The target was a Streptomyces protein containing an RNA polymerase sigma-70 region 2 domain, and the sequence used may cover only that domain. Its site was a mostly helical surface, with aromatic and aliphatic side chains set among charged ones.

Target sequence: MELSLRPRIRAGDPQAFACLFEDHAHAVYGHAVQLTEDRSTAEDVVSLTFLEAWRLRELLPDAEVSDDAGDGLRAWLFGIATNVLRNTRRSARRHRAALGVAL

Starting binder, a 121-residue nanobody: QVQLVESGGGLVQAGGSLRLSCAASGRTDNIFMYGWFRQAPGKEREFVAVVFVESGSTDYAHSVKGRFTISRDNAKNTVYLQMNSLKPEDTAVYYCAVFVFREVGKLHLYWGQGTQVTVSS

A model of the two together, with the target as the first chain:
Amino acid sequence: MELSLRPRIRAGDPQAFACLFEDHAHAVYGHAVQLTEDRSTAEDVVSLTFLEAWRLRELLPDAEVSDDAGDGLRAWLFGIATNVLRNTRRSARRHRAALGVAL
Amino acid sequence: QVQLVESGGGLVQAGGSLRLSCAASGRTDNIFMYGWFRQAPGKEREFVAVVFVESGSTDYAHSVKGRFTISRDNAKNTVYLQMNSLKPEDTAVYYCAVFVFREVGKLHLYWGQGTQVTVSS
Repeated sequence: MELSLRPRIRAGDPQAFACLFEDHAHAVYGHAVQLTEDRSTAEDVVSLTFLEAWRLRELLPDAEVSDDAGDGLRAWLFGIATNVLRNTRRSARRHRAALGVAL
Repeated sequence: QVQLVESGGGLVQAGGSLRLSCAASGRTDNIFMYGWFRQAPGKEREFVAVVFVESGSTDYAHSVKGRFTISRDNAKNTVYLQMNSLKPEDTAVYYCAVFVFREVGKLHLYWGQGTQVTVSS
């Protein structure tokens, strides 16, 4: 409990990343479904979004003064998801093993 | 569940090399990411290296980049950490970890028991 969530995510703390995923994965999925209207593509987008969030972790924005409950984290993840979606047509293969979920 | 067994730790002189192994068993079909983490006495556990299962992409802590290499043997569900040019500050217990998807909104983190690496000056 020494650090807030954002610095722990930037440092590559795996428990903080699990929390990020658990708090936001459903929202990222819903965002992707709205943009694609394809559930299988949305599943791939969730997996790739969190892969990219890990890779970009040091660029995670600082919290705003009025930011509570991770609203800025969700916006950041949605930005990543949008970029992932633009590239998904080039990577059409489903990531079933990585996602492992019946959606 | 997933069980992780690490091996390969030991005592080595500065400048030397070690190769750590981590064998995953159990429900391994939904592993998203393998990782190596380490904890020195009196310090927090820190990220060392990860490899993503589907893409094969890797990432490293800045302190080990260029010296450590993570790799994976897909057929054996085993991940390795090749540690070269070891320094006394690399002394720590090294832990293997995996992230497993269970369902949307569920990510489970499994840890090995750790293996001691000691680098003498």

All structures here were computed, and each effect on binding was a prediction from the modelled interface, not a measurement. Numbering is sequential along each chain and follows no antibody scheme.

At the start, target Trp54 lay against binder Met33, Phe47, Val50 and Phe52, and target Pro14 against binder Phe37, Phe99, Leu109 and Trp111. CDR3 also covered target Phe21, His26 and Tyr29. Each candidate was built on and compared with the baseline, the best design so far, and only predicted improvements were carried forward.

Predicted binding after E103Y, in CDR3, remained comparable. Neither glutamate nor tyrosine held a steady contact with the target, so the new ring apparently had nothing to rest on.

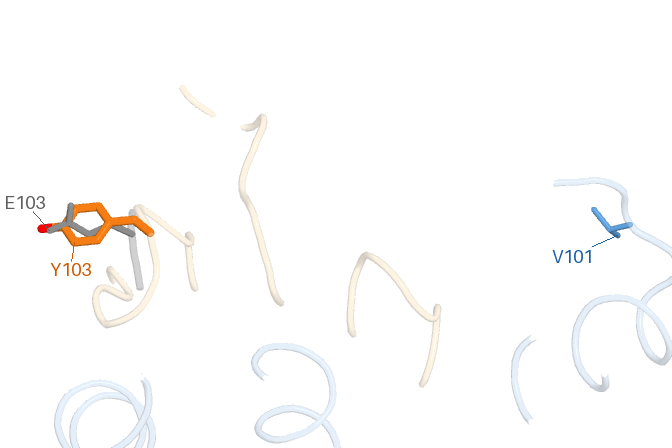
E103Y near target Val101, with the old side chain in gray, the new one in orange and the target in blue. Here and below, any dashes link polar atoms that lie close in one sampled model; the text counts only contacts that most of the models share.

With G105Q, also in CDR3, the modelled complex seemed just as tightly bound. The glycine had only grazed target Glu22, Ala25 and His26, whereas glutamine settled against His26. However, binder Leu107 lost its backbone hydrogen bond to target Glu22, which may have cancelled any gain.

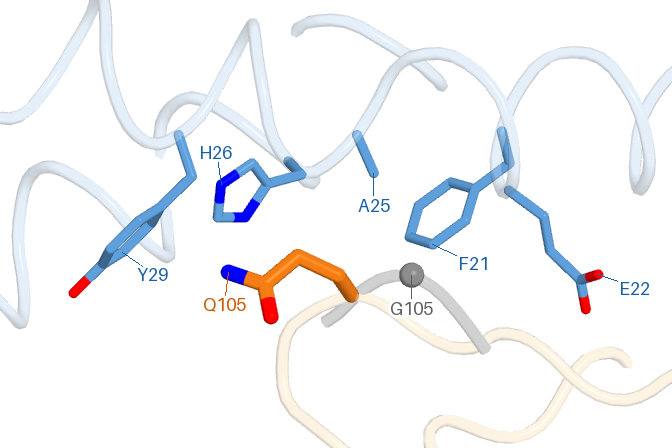
G105Q with target Phe21, Glu22, Ala25, His26 and Tyr29.

Judged against the baseline, the CDR3 mutation R102I diminished predicted binding. The arginine had no stable partner on the target, and the mutant could not be placed with confidence, so the contacts did not explain the loss. A β-branched, hydrophobic residue may have altered the loop's shape.

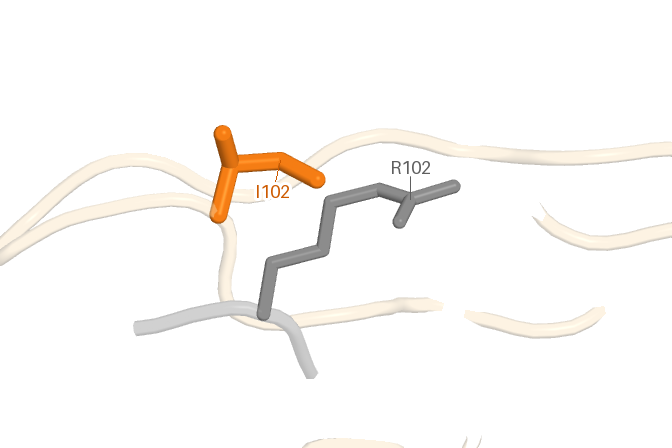
R102I, with no target residue close enough to draw.

For N30G in CDR1, the computed verdict on binding was no change. Neither residue engaged the target steadily. Elsewhere, binder Phe99 left target Phe17 and binder Leu107 lost its hydrogen bond to target Glu22, at no evident cost.

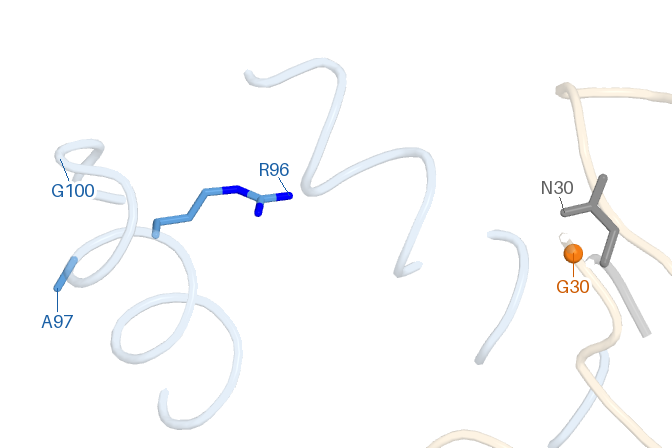
N30G with target Arg96, Ala97 and Gly100.

Together, I31F in CDR1 and F52I in CDR2 were predicted to render the nanobody far less potent at binding. Binder Ile31 had made no lasting contact, but Phe52 had lain against target Leu51 and Trp54. No reliable pose emerged for this candidate. Losing the ring beside the tryptophan was a plausible cause, though neither mutation was tested alone.

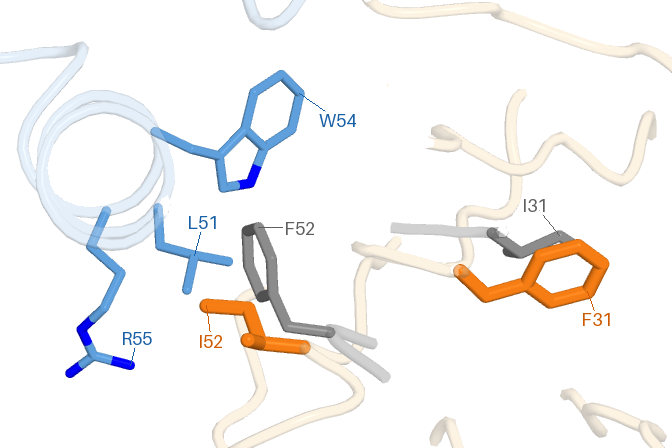
F52I and I31F with target Leu51, Trp54 and Arg55.

Adding G105R and L109W to CDR3 was expected to make binding much weaker. Binder Gly105 had only brushed the target, while Leu109 had fitted against target Pro14 and Gln15. The mutant's placement was uncertain. Tryptophan may have been a poor match for the leucine's space, but the arginine could also have been responsible.

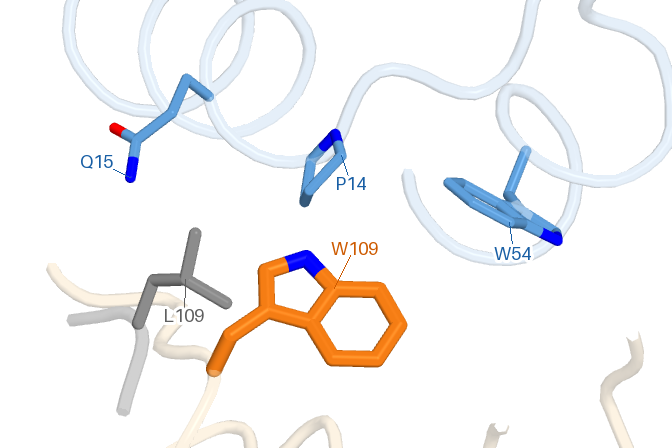
L109W with target Pro14, Gln15 and Trp54.

After D29S in CDR1 and K106R in CDR3, predicted binding stayed about level. Binder position 29 held no steady contact either way. The lysine had skimmed target Phe21 and Glu22, and arginine, which kept the positive charge, skimmed only Phe21. Binder Phe99 again lost contact with target Phe17.

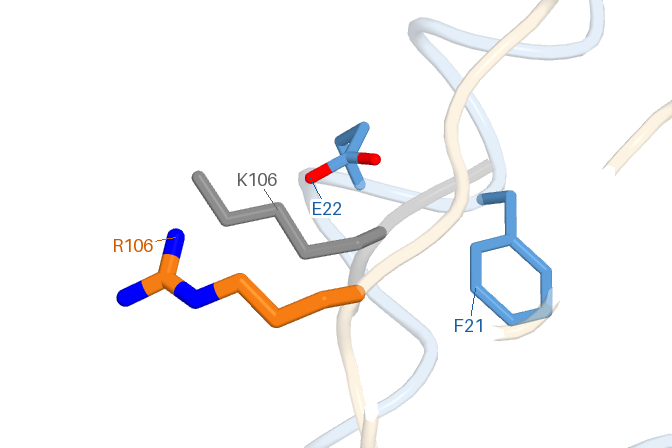
K106R with target Phe21 and Glu22.

With F101L in CDR3, the computed complex looked as tightly bound as before. Leucine kept the phenylalanine's contact with target Phe21 and also reached the target's Leu99. This suggested that a hydrophobic side chain could serve here without being aromatic.

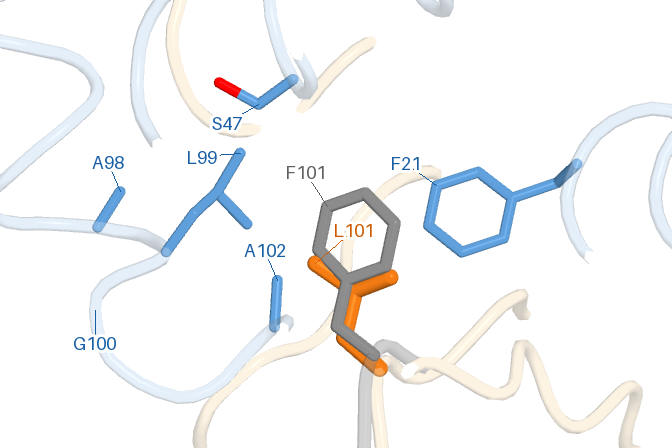
F101L with target residues including Phe21, Ser47 and Leu99.

Relative to the baseline, G105P and L109Y in CDR3 sharply reduced predicted binding. No dependable pose showed what replaced the glycine's glancing contacts or the leucine's fit against target Pro14 and Gln15. Proline may have restricted the backbone, or tyrosine may have fitted poorly, and the pairing left both possibilities open.

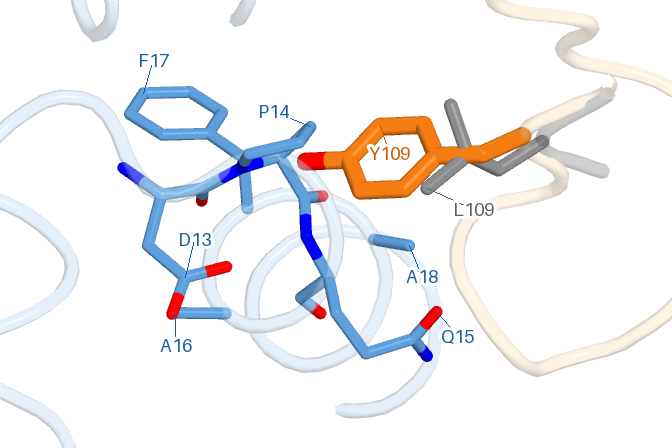
L109Y, laid onto the earlier design's pose, with target Asp13 through Ala18.

For F101Y with V104I, both in CDR3, the computed verdict was improved binding. Tyrosine preserved the contact with target Phe21. The valine had rested on target His26 and Tyr29; isoleucine kept both, added Ala25 and made a backbone hydrogen bond to His26. Its extra carbon may have seated the loop more snugly on the helix, although the credit could not be divided between the mutations. Both entered the baseline.

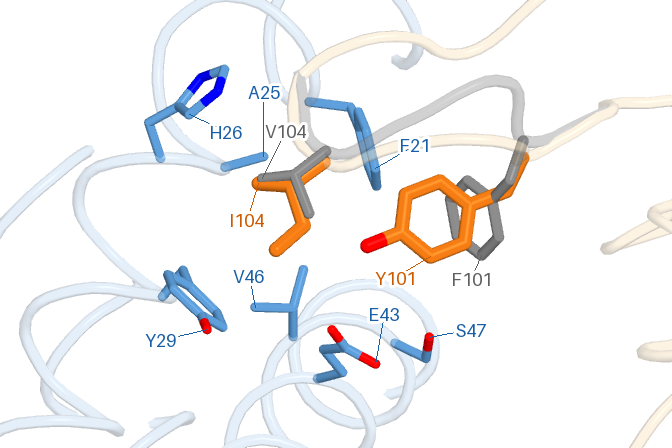
V104I and F101Y with target residues including Phe21, Ala25, His26 and Tyr29.

S57I in CDR2 and G105F in CDR3 were predicted to make the nanobody a more potent binder than that new baseline. Where serine had lacked a steady contact, isoleucine lay against target Leu51 and Arg55. Phenylalanine turned the glycine's light touch into packing against target Ala25, His26 and Tyr29, while binder Ile104 gave up Ala25 and His26, including the hydrogen bond.

Binder Phe32 also gained target Phe50, and binder Glu54 came near target Asp44, a potentially repulsive pairing. Burial of more nonpolar surface probably outweighed the costs, though neither mutation was isolated. Both were carried forward.

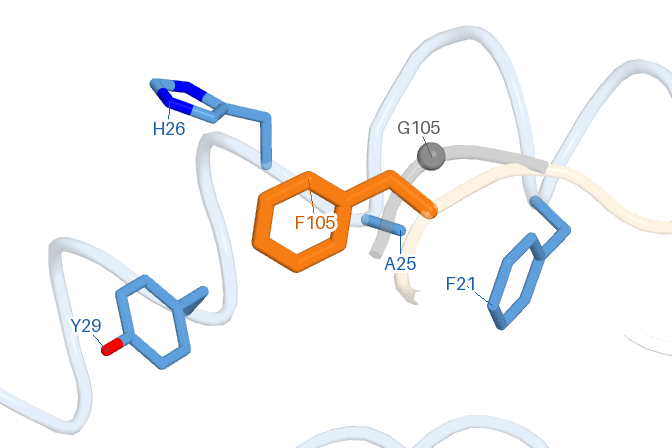
G105F with target Phe21, Ala25, His26 and Tyr29.

Adding D29S alone to this baseline was expected to make no difference to binding. As before, neither aspartate nor serine at this CDR1 position found a steady partner, so the charge appeared dispensable.

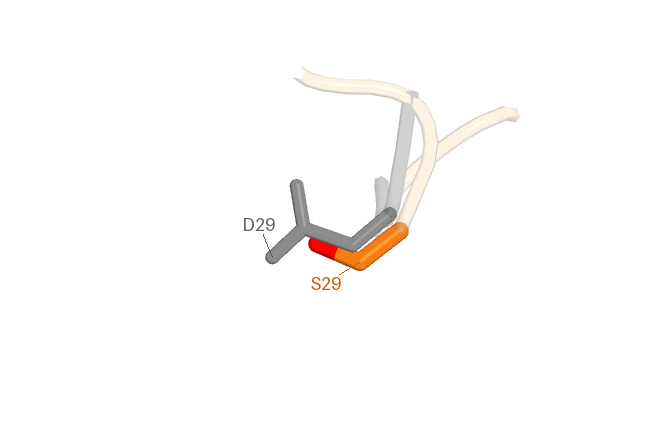
D29S, with no target residue near enough to show.

Predicted binding after V50A in CDR2 and L109S in CDR3 deteriorated severely. The valine had contacted target Trp54, and the leucine target Pro14 and Gln15. This candidate could not be positioned reliably. Shortening both side chains probably removed packing from two hydrophobic patches at once, although either loss might have dominated.

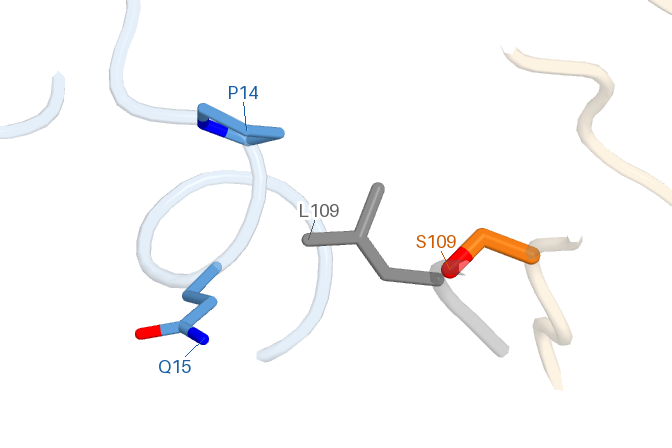
L109S with target Pro14 and Gln15.

With I57V in CDR2, the modelled complex seemed neither tighter nor looser. Valine reached target Leu51 and Arg55 just as isoleucine had, so the smaller branched side chain apparently sufficed. The baseline kept isoleucine.

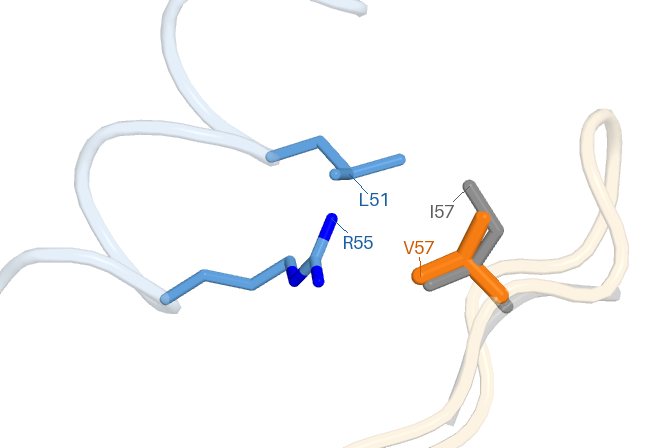
I57V with target Leu51 and Arg55.

Compared with the baseline, F99L in CDR3 conferred better predicted binding. Phenylalanine had touched target Pro14 and Phe17. Leucine kept only Phe17, but binder Phe32 now reached that ring too. The smaller side chain may have made room for closer packing, and it joined the baseline.

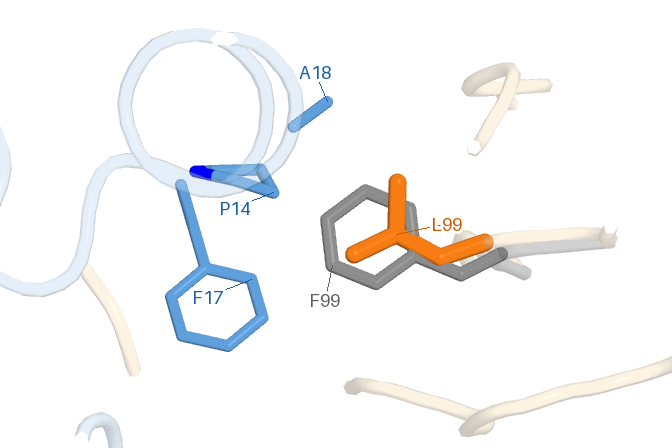
F99L with target Pro14, Phe17 and Ala18.

For the CDR3 reversion Y101F, the computed verdict was steady binding. Either ring lay against target Phe21, although binder Leu99 lost target Phe17 in this candidate. The hydroxyl seemed to matter little in this setting, hinting that V104I had contributed more to the earlier paired gain. Tyrosine was retained.

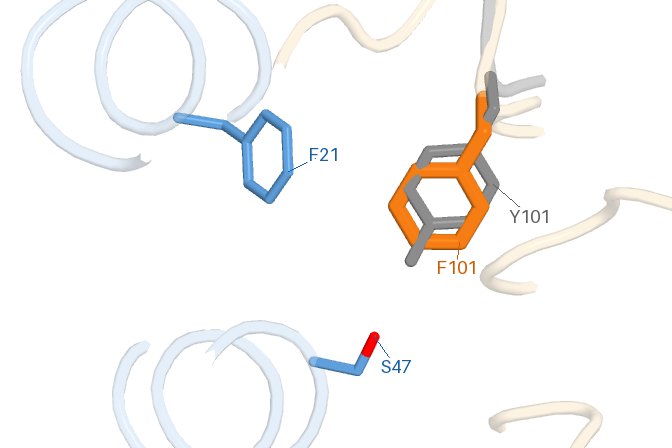
Y101F with target Phe21 and Ser47.

The best design overall carried S57I, F99L, F101Y, V104I and G105F. It was predicted to bind far better than the starting nanobody, and its interface was modelled with confidence.

Its sequence: QVQLVESGGGLVQAGGSLRLSCAASGRTDNIFMYGWFRQAPGKEREFVAVVFVESGITDYAHSVKGRFTISRDNAKNTVYLQMNSLKPEDTAVYYCAVLVYREIFKLHLYWGQGTQVTVSS

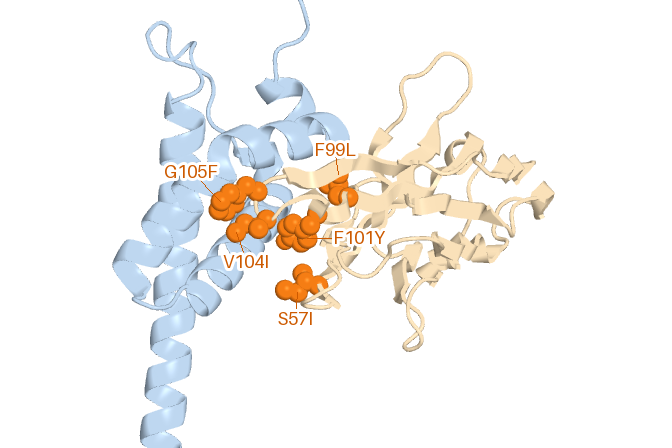
The whole final complex, with the target in pale blue, the binder in pale orange and side chains that differ from the start as orange spheres.

The predictions favored broad hydrophobic coverage of this target. Binder Met33, Phe47, Val50 and Phe52 gathered around target Trp54, while binder Phe37, Leu109 and Trp111 covered target Pro14. Target Phe17 was better served by leucine than phenylalanine at binder position 99, with binder Phe32 alongside. Target Phe21 accepted phenylalanine, tyrosine or leucine at binder position 101.

The predictions also favored combining a branched hydrophobic residue at binder position 57, against target Leu51 and Arg55, with phenylalanine at binder position 105, against target Ala25, His26 and Tyr29. Polar contacts completed the modelled interface: salt bridges from binder Asp59 and Lys106 to target Arg57 and Glu22, respectively, and a hydrogen bond from binder His62 to target Glu58.

The mutations tried at binder positions 29, 30 and 103 offered no predicted gain, yet R102I warned that a residue without steady contacts could still matter. Above all, the predictions argued against disturbing binder Val50, Phe52 or Leu109. Every candidate that replaced one was predicted to bind far worse, though each also carried a second mutation.